Interviewer: The target is the molybdopterin synthase catalytic subunit: MVPRCQVEVLYFAKSAEIAGVRSETISVSQEIKALQLWNEIEARHPGNDMDEVEEKPKDIIKFTAENLSVDEVSQLVISPLCGAISLFVGTTRNNFEGKKVISLEYEAYLPMAENEIRKIYSDIRQKWPVKHIAVFHRLGLVPVSEASIIIAVSSAHRAASLEAVSYAIDTLKAKVPIWKKEIYEESSSSWKRNKECFWATDK

The starting nanobody, numbered sequentially along its chain, is: QLQLVESGGGLVQAGGSLRLSCTASGSIIKMGWFRQGPGKEREFVAYIGWNVDLTYYADSVKGRFTISRDNAKNTLYLQMNSLKSEDTAVYYCAARFFVGGEPEDVWGKGTRVTVSS

Modelled complex:
Amino acid sequence: MVPRCQVEVLYFAKSAEIAGVRSETISVSQEIKALQLWNEIEARHPGNDMDEVEEKPKDIIKFTAENLSVDEVSQLVISPLCGAISLFVGTTRNNFEGKKVISLEYEAYLPMAENEIRKIYSDIRQKWPVKHIAVFHRLGLVPVSEASIIIAVSSAHRAASLEAVSYAIDTLKAKVPIWKKEIYEESSSSWKRNKECFWATDK
Amino acid sequence: QLQLVESGGGLVQAGGSLRLSCTASGSIIKMGWFRQGPGKEREFVAYIGWNVDLTYYADSVKGRFTISRDNAKNTLYLQMNSLKSEDTAVYYCAARFFVGGEPEDVWGKGTRVTVSS
């Protein structure tokens, strides 16, 4: 699908298991131009086309209340043009300032958060030759050891993606309007159902 | 100015239904409903995240109440079905707004719901 997916073409030959290469176009990622039909020089064409295919960089942002999946995020940034994917996974620790934490609660103002993340993406692309960038951030309660954020960056070689990921997480924490509140272990056994965790009473 | 305008309260027979609405005038982070029954403290009813599918309900209303939103109209809804006399309360809309880089909580004036036996 996609408004075009495509892959066309090309690729078909795409791998040797080309069983039906000719027609299209699979867009694992949407609009790869797949493919053209210079179908004739497929033996060399496919090899050359795959080496030289322009794949459009993807900028992916998702905020969700659901658990985050490292596999899902990393799959979104895979590219045959890239030999490296670098990841940052932020998880909830069980302590803060000497107290035992059982969860964090995250909120964001999404319109501005998305805009600030897009600015981070633009800055990254000016500084490093990266291919795809994804940021998934979980909102609501994130229990201990669960992920609150996953950042993934792919690049041809590892230095660009490693440096871009480091820049991304540092800049996101400094500039993006995402707030967190620690939920501490109570001596009362009823805290777990405390509805006030979802609506902070005094801040 | 940040404003919340509730509507939809009224008198209804037990077993009946009502739908509350709350229209907001600002940039919303999340919205929710609270209620205060006669002689009781204000208690949480339900809330919904404004741009993410995040809903929570108090145990006393699960299965009977449904919270929803219409982002284009900046409007929060609470569909209340199978109403009981215990649901009699003033229902307050609450919103957390994003103002000048900070969250700010605002409460509505409330709308009265009376459930008669």

Designer: Every structure and every effect on binding here is computed, not measured.

Interviewer: Do F98M and D105L in the binder leave binding intact?

Designer: Yes, predicted binding is essentially untouched, so the starting design remains the incumbent. Methionine keeps the ring's contacts with target Y109, P177 and W179 but loses M112. L105 rests against target W199, which aspartate only grazed, and binder K30 gains a salt bridge to target E105. Gains and losses may cancel.

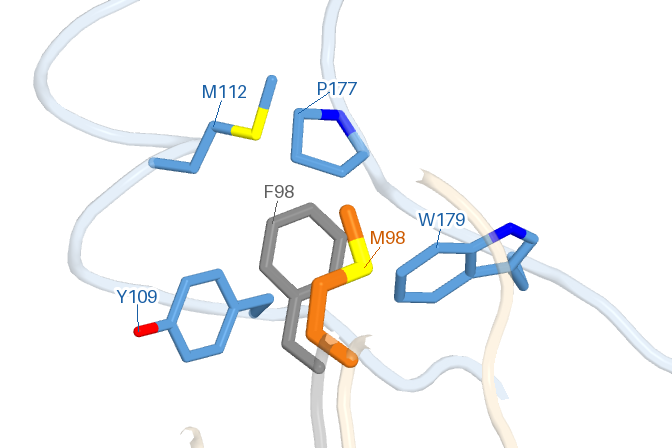
F98M beside target Y109, M112, P177 and W179, with the old side chain gray, the new one orange and target residues blue. Only one of the repeated predictions is pictured each time, with dashes for its possible hydrogen bonds; some don't hold up in repeat predictions, and the text doesn't count them.

Interviewer: What do I29M, N51E and P103L do to the strength of the complex?

Designer: They weaken it in the prediction. In the incumbent, I29 lies against target E107, Y109 and W179, N51 against L110, and P103 against W179. The variant has no reliable modelled position, so I can't single out a cause.

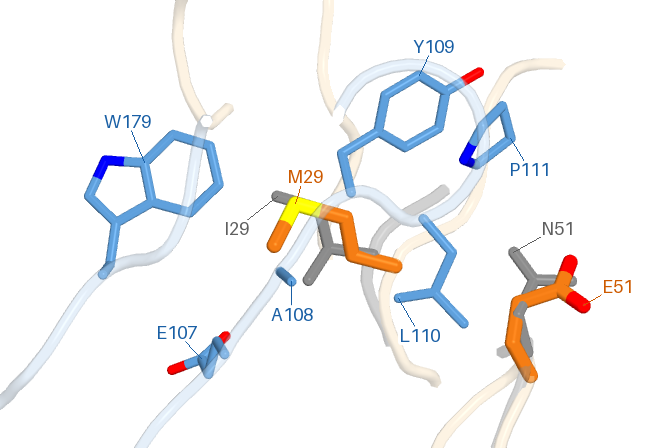
I29M and N51E near target E107, Y109, L110 and W179.

Interviewer: Is binding preserved in the V52I, F98E variant?

Designer: No, predicted binding is reduced. V52 touched target T64 and L139, while F98 sat among Y109, M112, P177 and W179. The new arrangement is uncertain, but placing a carboxylate in that largely nonpolar patch is plausibly costly.

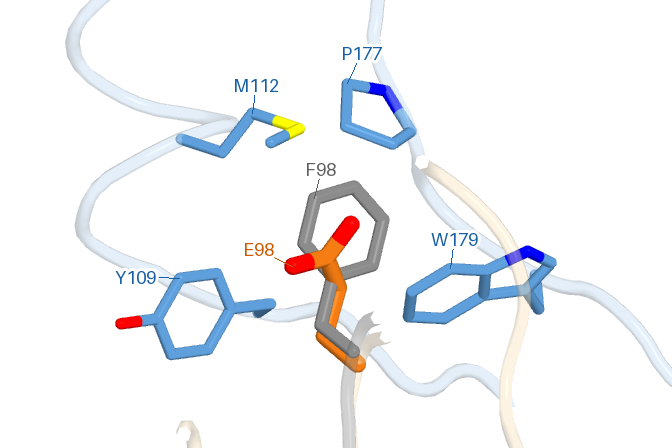
F98E beside target Y109, M112, P177 and W179.

Interviewer: How does the Y56R, A95L, R96K variant bind compared with the incumbent?

Designer: It is predicted to bind more weakly. Y56 and A95 hardly reached the target, whereas R96 formed a salt bridge with its E107. Lysine keeps the charge but may lack arginine's reach and hydrogen-bonding geometry, though there is no dependable structure to check.

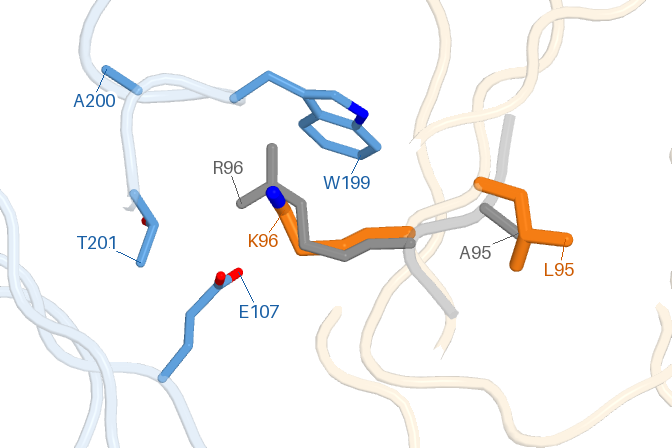
R96K and A95L near target E107 and W199.

Interviewer: Do Y47F and N51M favour binding or disfavour it?

Designer: Neither, the prediction suggests, and the incumbent stays. F47 keeps target F198 and adds W199, while M51 keeps target L110 and adds P111. Binder K30 also pairs with target E105. These extra contacts bring no evident benefit.

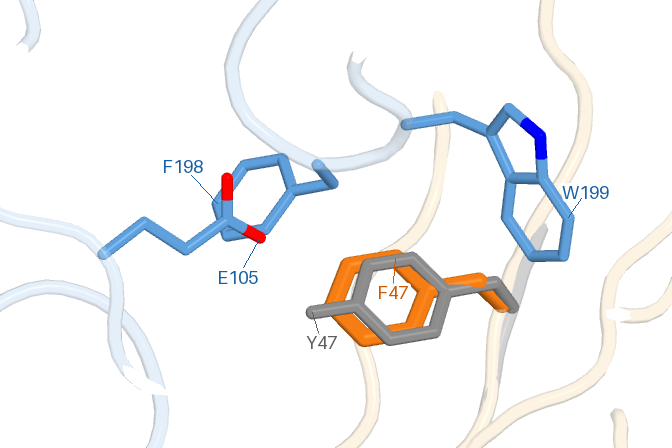
Y47F beside target E105, F198 and W199.

Interviewer: Do S27I and R96N leave binding intact?

Designer: No, they severely impair predicted binding, and the binder's placement becomes uncertain. S27 hydrogen-bonded to target Y109, and R96 paired with target E107. Isoleucine has no hydroxyl and asparagine no charge, so either loss could matter.

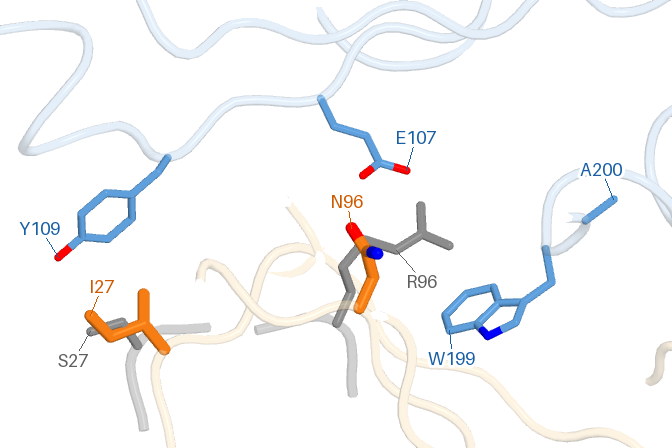
R96N and S27I near target E107, Y109 and W199.

Interviewer: What do V52I and Y56R do to the complex?

Designer: They strengthen it in the model, making this the incumbent. Isoleucine's extra carbon adds target F63 to T64 and L139. R56 lies against target L141 and F198, where tyrosine only brushed L141. Binder Y47 and D105 also gain hydrogen bonds to target E105 and W199, respectively. Both mutations appeared in weaker variants, which suggests their companions caused those losses.

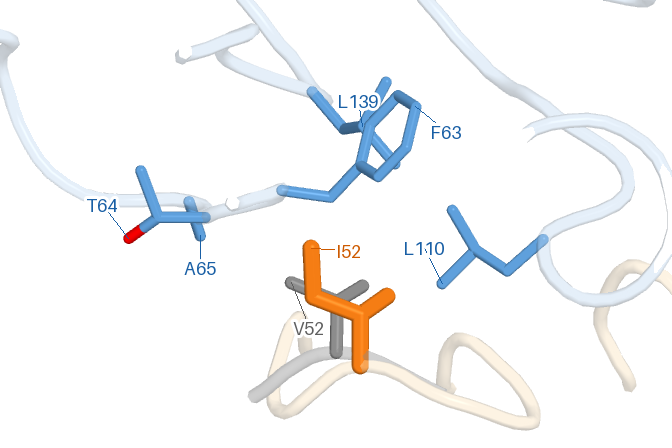
V52I beside target F63, T64, A65 and L139.

Interviewer: Is binding preserved with L54F, R56I and P103A?

Designer: No, it's predicted to fall sharply. L54 touched target A65, R56 met L141 and F198, and P103 met W179. Phenylalanine might crowd its site, and the smaller replacements might lose contact, but no trustworthy structure emerges.

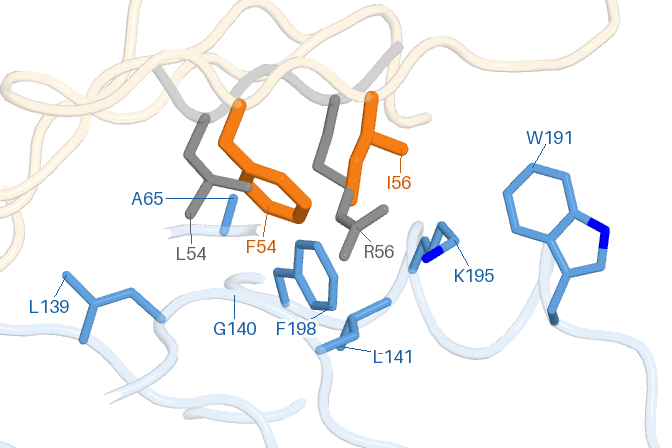
L54F and R56I near target A65, L141 and F198.

Interviewer: How does the N51A, A95I variant compare with the incumbent?

Designer: It is expected to bind far more weakly. Binder position 51 still touches target L110, and position 95 still only skims target W199. The contacts don't explain the drop.

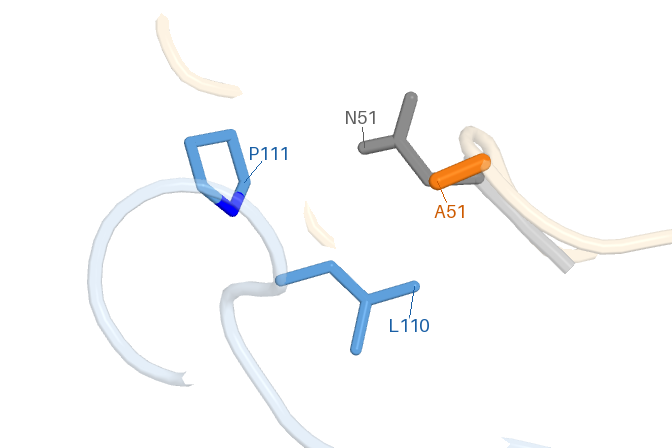
N51A beside target L110 and P111.

Interviewer: Do I29Y and P103L favour binding or disfavour it?

Designer: They strongly disfavour it in the prediction, leaving no convincing placement. Both original residues leaned on target W179, and I29 also on Y109. Both variants changing this pair have lost ground, so the space around that tryptophan may be selective about shape.

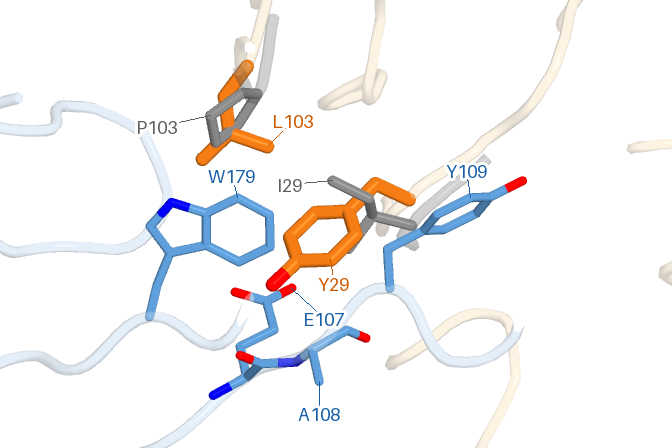
I29Y and P103L near target E107, Y109 and W179.

Interviewer: Do N51Y and E104K leave binding intact?

Designer: Yes, and predicted binding improves, so both carry forward. Asparagine touched only target L110, while tyrosine spans Y109, L110 and P111. Binder position 104 makes no lasting contact before or after. The broad ring is a plausible source of the gain, but the charge reversal could contribute.

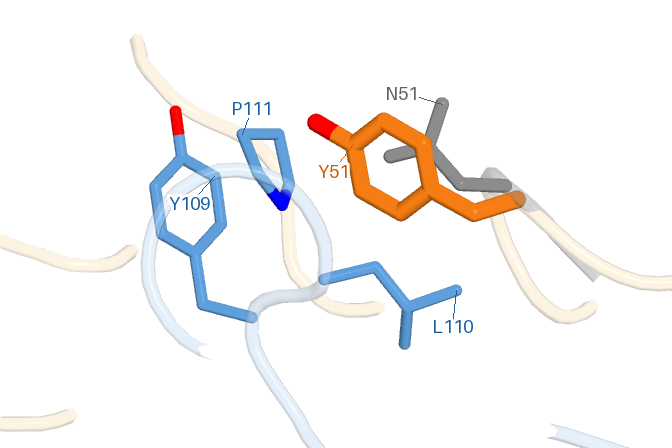
N51Y beside target Y109, L110 and P111.

Interviewer: What do Y47W, I52L and L54Q do to the strength of the complex?

Designer: Nothing notable is predicted, so the incumbent stands. W47 loses the hydrogen bond to target E105 and only grazes F198 and W199. L52 keeps target F63, T64 and L139 but drops A65, while Q54 keeps A65 and drops G140. These positions seem fairly tolerant.

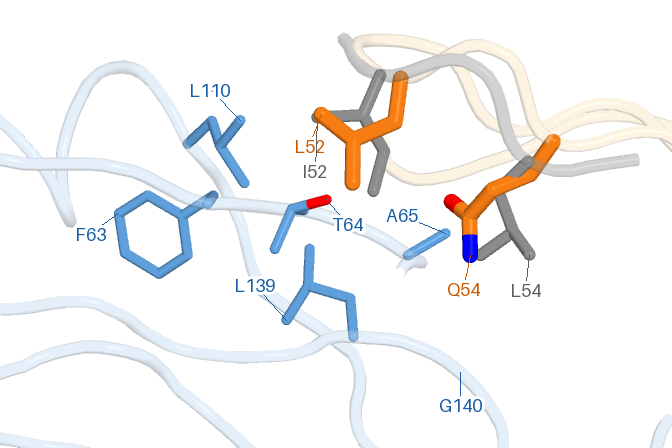
I52L and L54Q near target F63, T64, A65, L139 and G140.

Interviewer: Is binding preserved in the Y51S, R56Y variant?

Designer: No, computed binding is greatly reduced. Serine keeps target L110 but gives up Y109 and P111, and tyrosine scarcely reaches target L141, where arginine rested. New contacts elsewhere, including hydrogen bonds to the target backbone, apparently fail to compensate.

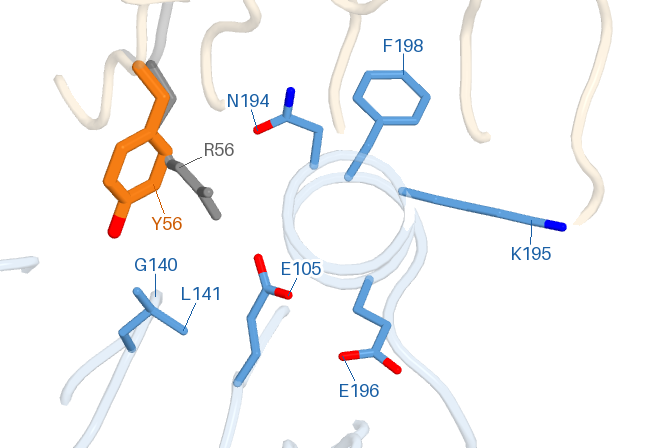
R56Y near target G140, L141 and F198.

Interviewer: How does the I29N, K30Y variant bind compared with the incumbent?

Designer: Far more weakly, by prediction, with no settled geometry. I29 fitted against target E107, Y109 and W179, while K30 formed a salt bridge with E107 and touched W199. Asparagine probably suits those aromatics poorly, and tyrosine cannot supply the positive charge.

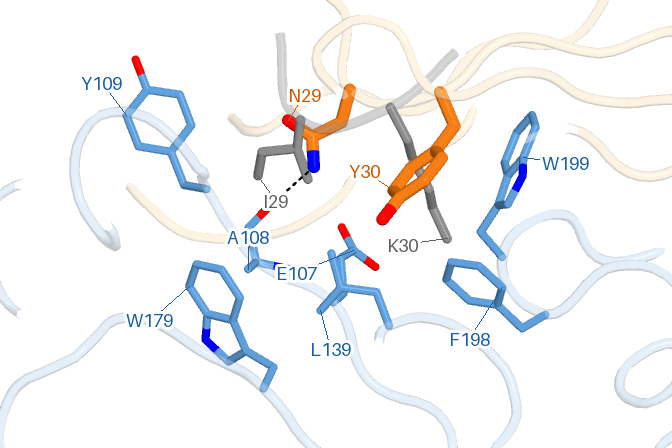
K30Y and I29N near target E107, Y109, W179 and W199.

Interviewer: Do G49S, G100D and D105M favour binding or disfavour it?

Designer: They favour it in the model, and this becomes the incumbent. Binder positions 49 and 100 have no stable target contact either way. M105 touches target W199, as aspartate did, and binder L54 loses target G140. Methionine may suit the indole better, or replacing glycines may stiffen the binder, but the contacts don't settle it.

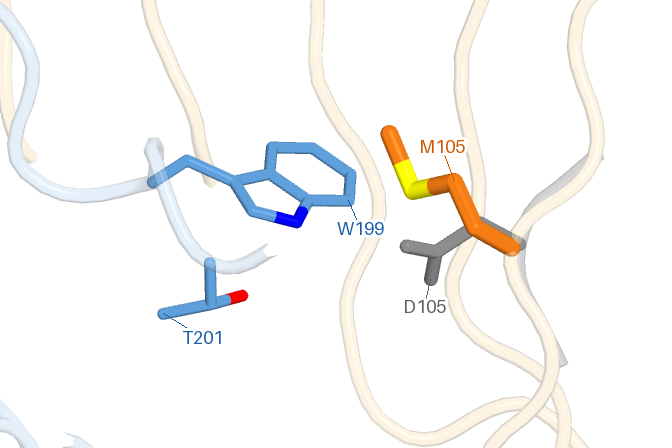
D105M beside target W199 and T201.

Interviewer: Do K30H, A94F and F98Y leave binding intact?

Designer: Yes, predicted binding is essentially unchanged, and the incumbent stays. H30 replaces the salt bridge to target E107 with a hydrogen bond, and Y98 keeps phenylalanine's partners. Binder positions 94 and 105 lose contact with target W199, at no clear net cost.

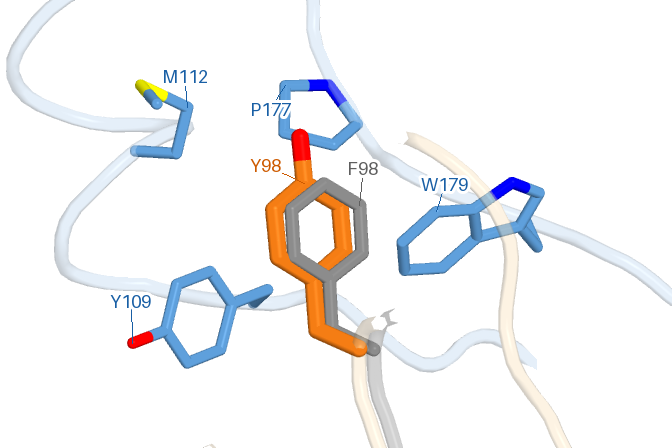
F98Y beside target Y109, M112, P177 and W179.

Interviewer: Which design comes out best overall?

Designer: The one carrying G49S, N51Y, V52I, Y56R, G100D, E104K and D105M, predicted to bind far better than the start: QLQLVESGGGLVQAGGSLRLSCTASGSIIKMGWFRQGPGKEREFVAYISWYIDLTRYADSVKGRFTISRDNAKNTLYLQMNSLKSEDTAVYYCAARFFVDGEPKMVWGKGTRVTVSS

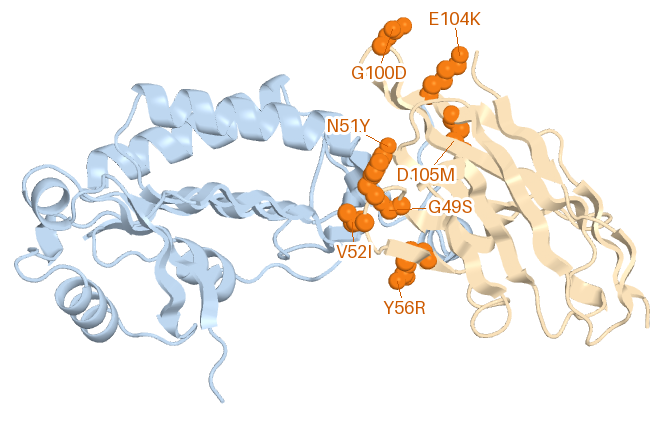
The final complex, with the target pale blue, the binder pale orange and side chains that differ from the start as orange spheres.

Interviewer: What does this target want from a binder?

Designer: The predictions favour nonpolar cover for target Y109 and W179, supplied by binder I29, P103 and a ring or methionine at 98, with S27 hydrogen-bonding to Y109. Opposite target E107, they favour binder R96 and a positive or hydrogen-bonding residue at 30.

The improved variants put tyrosine at 51 across target Y109 to P111, isoleucine at 52 against target F63 and L139, and methionine at 105 on target W199, which binder F34 and Y47 also touch. Arginine at 56 accompanies a gain too, although it isn't among the final model's contacts.

The predictions discourage a negative charge at 98, small residues at 51, and replacing I29, R96 or P103. Every variant combines mutations, so each of these preferences remains an inference.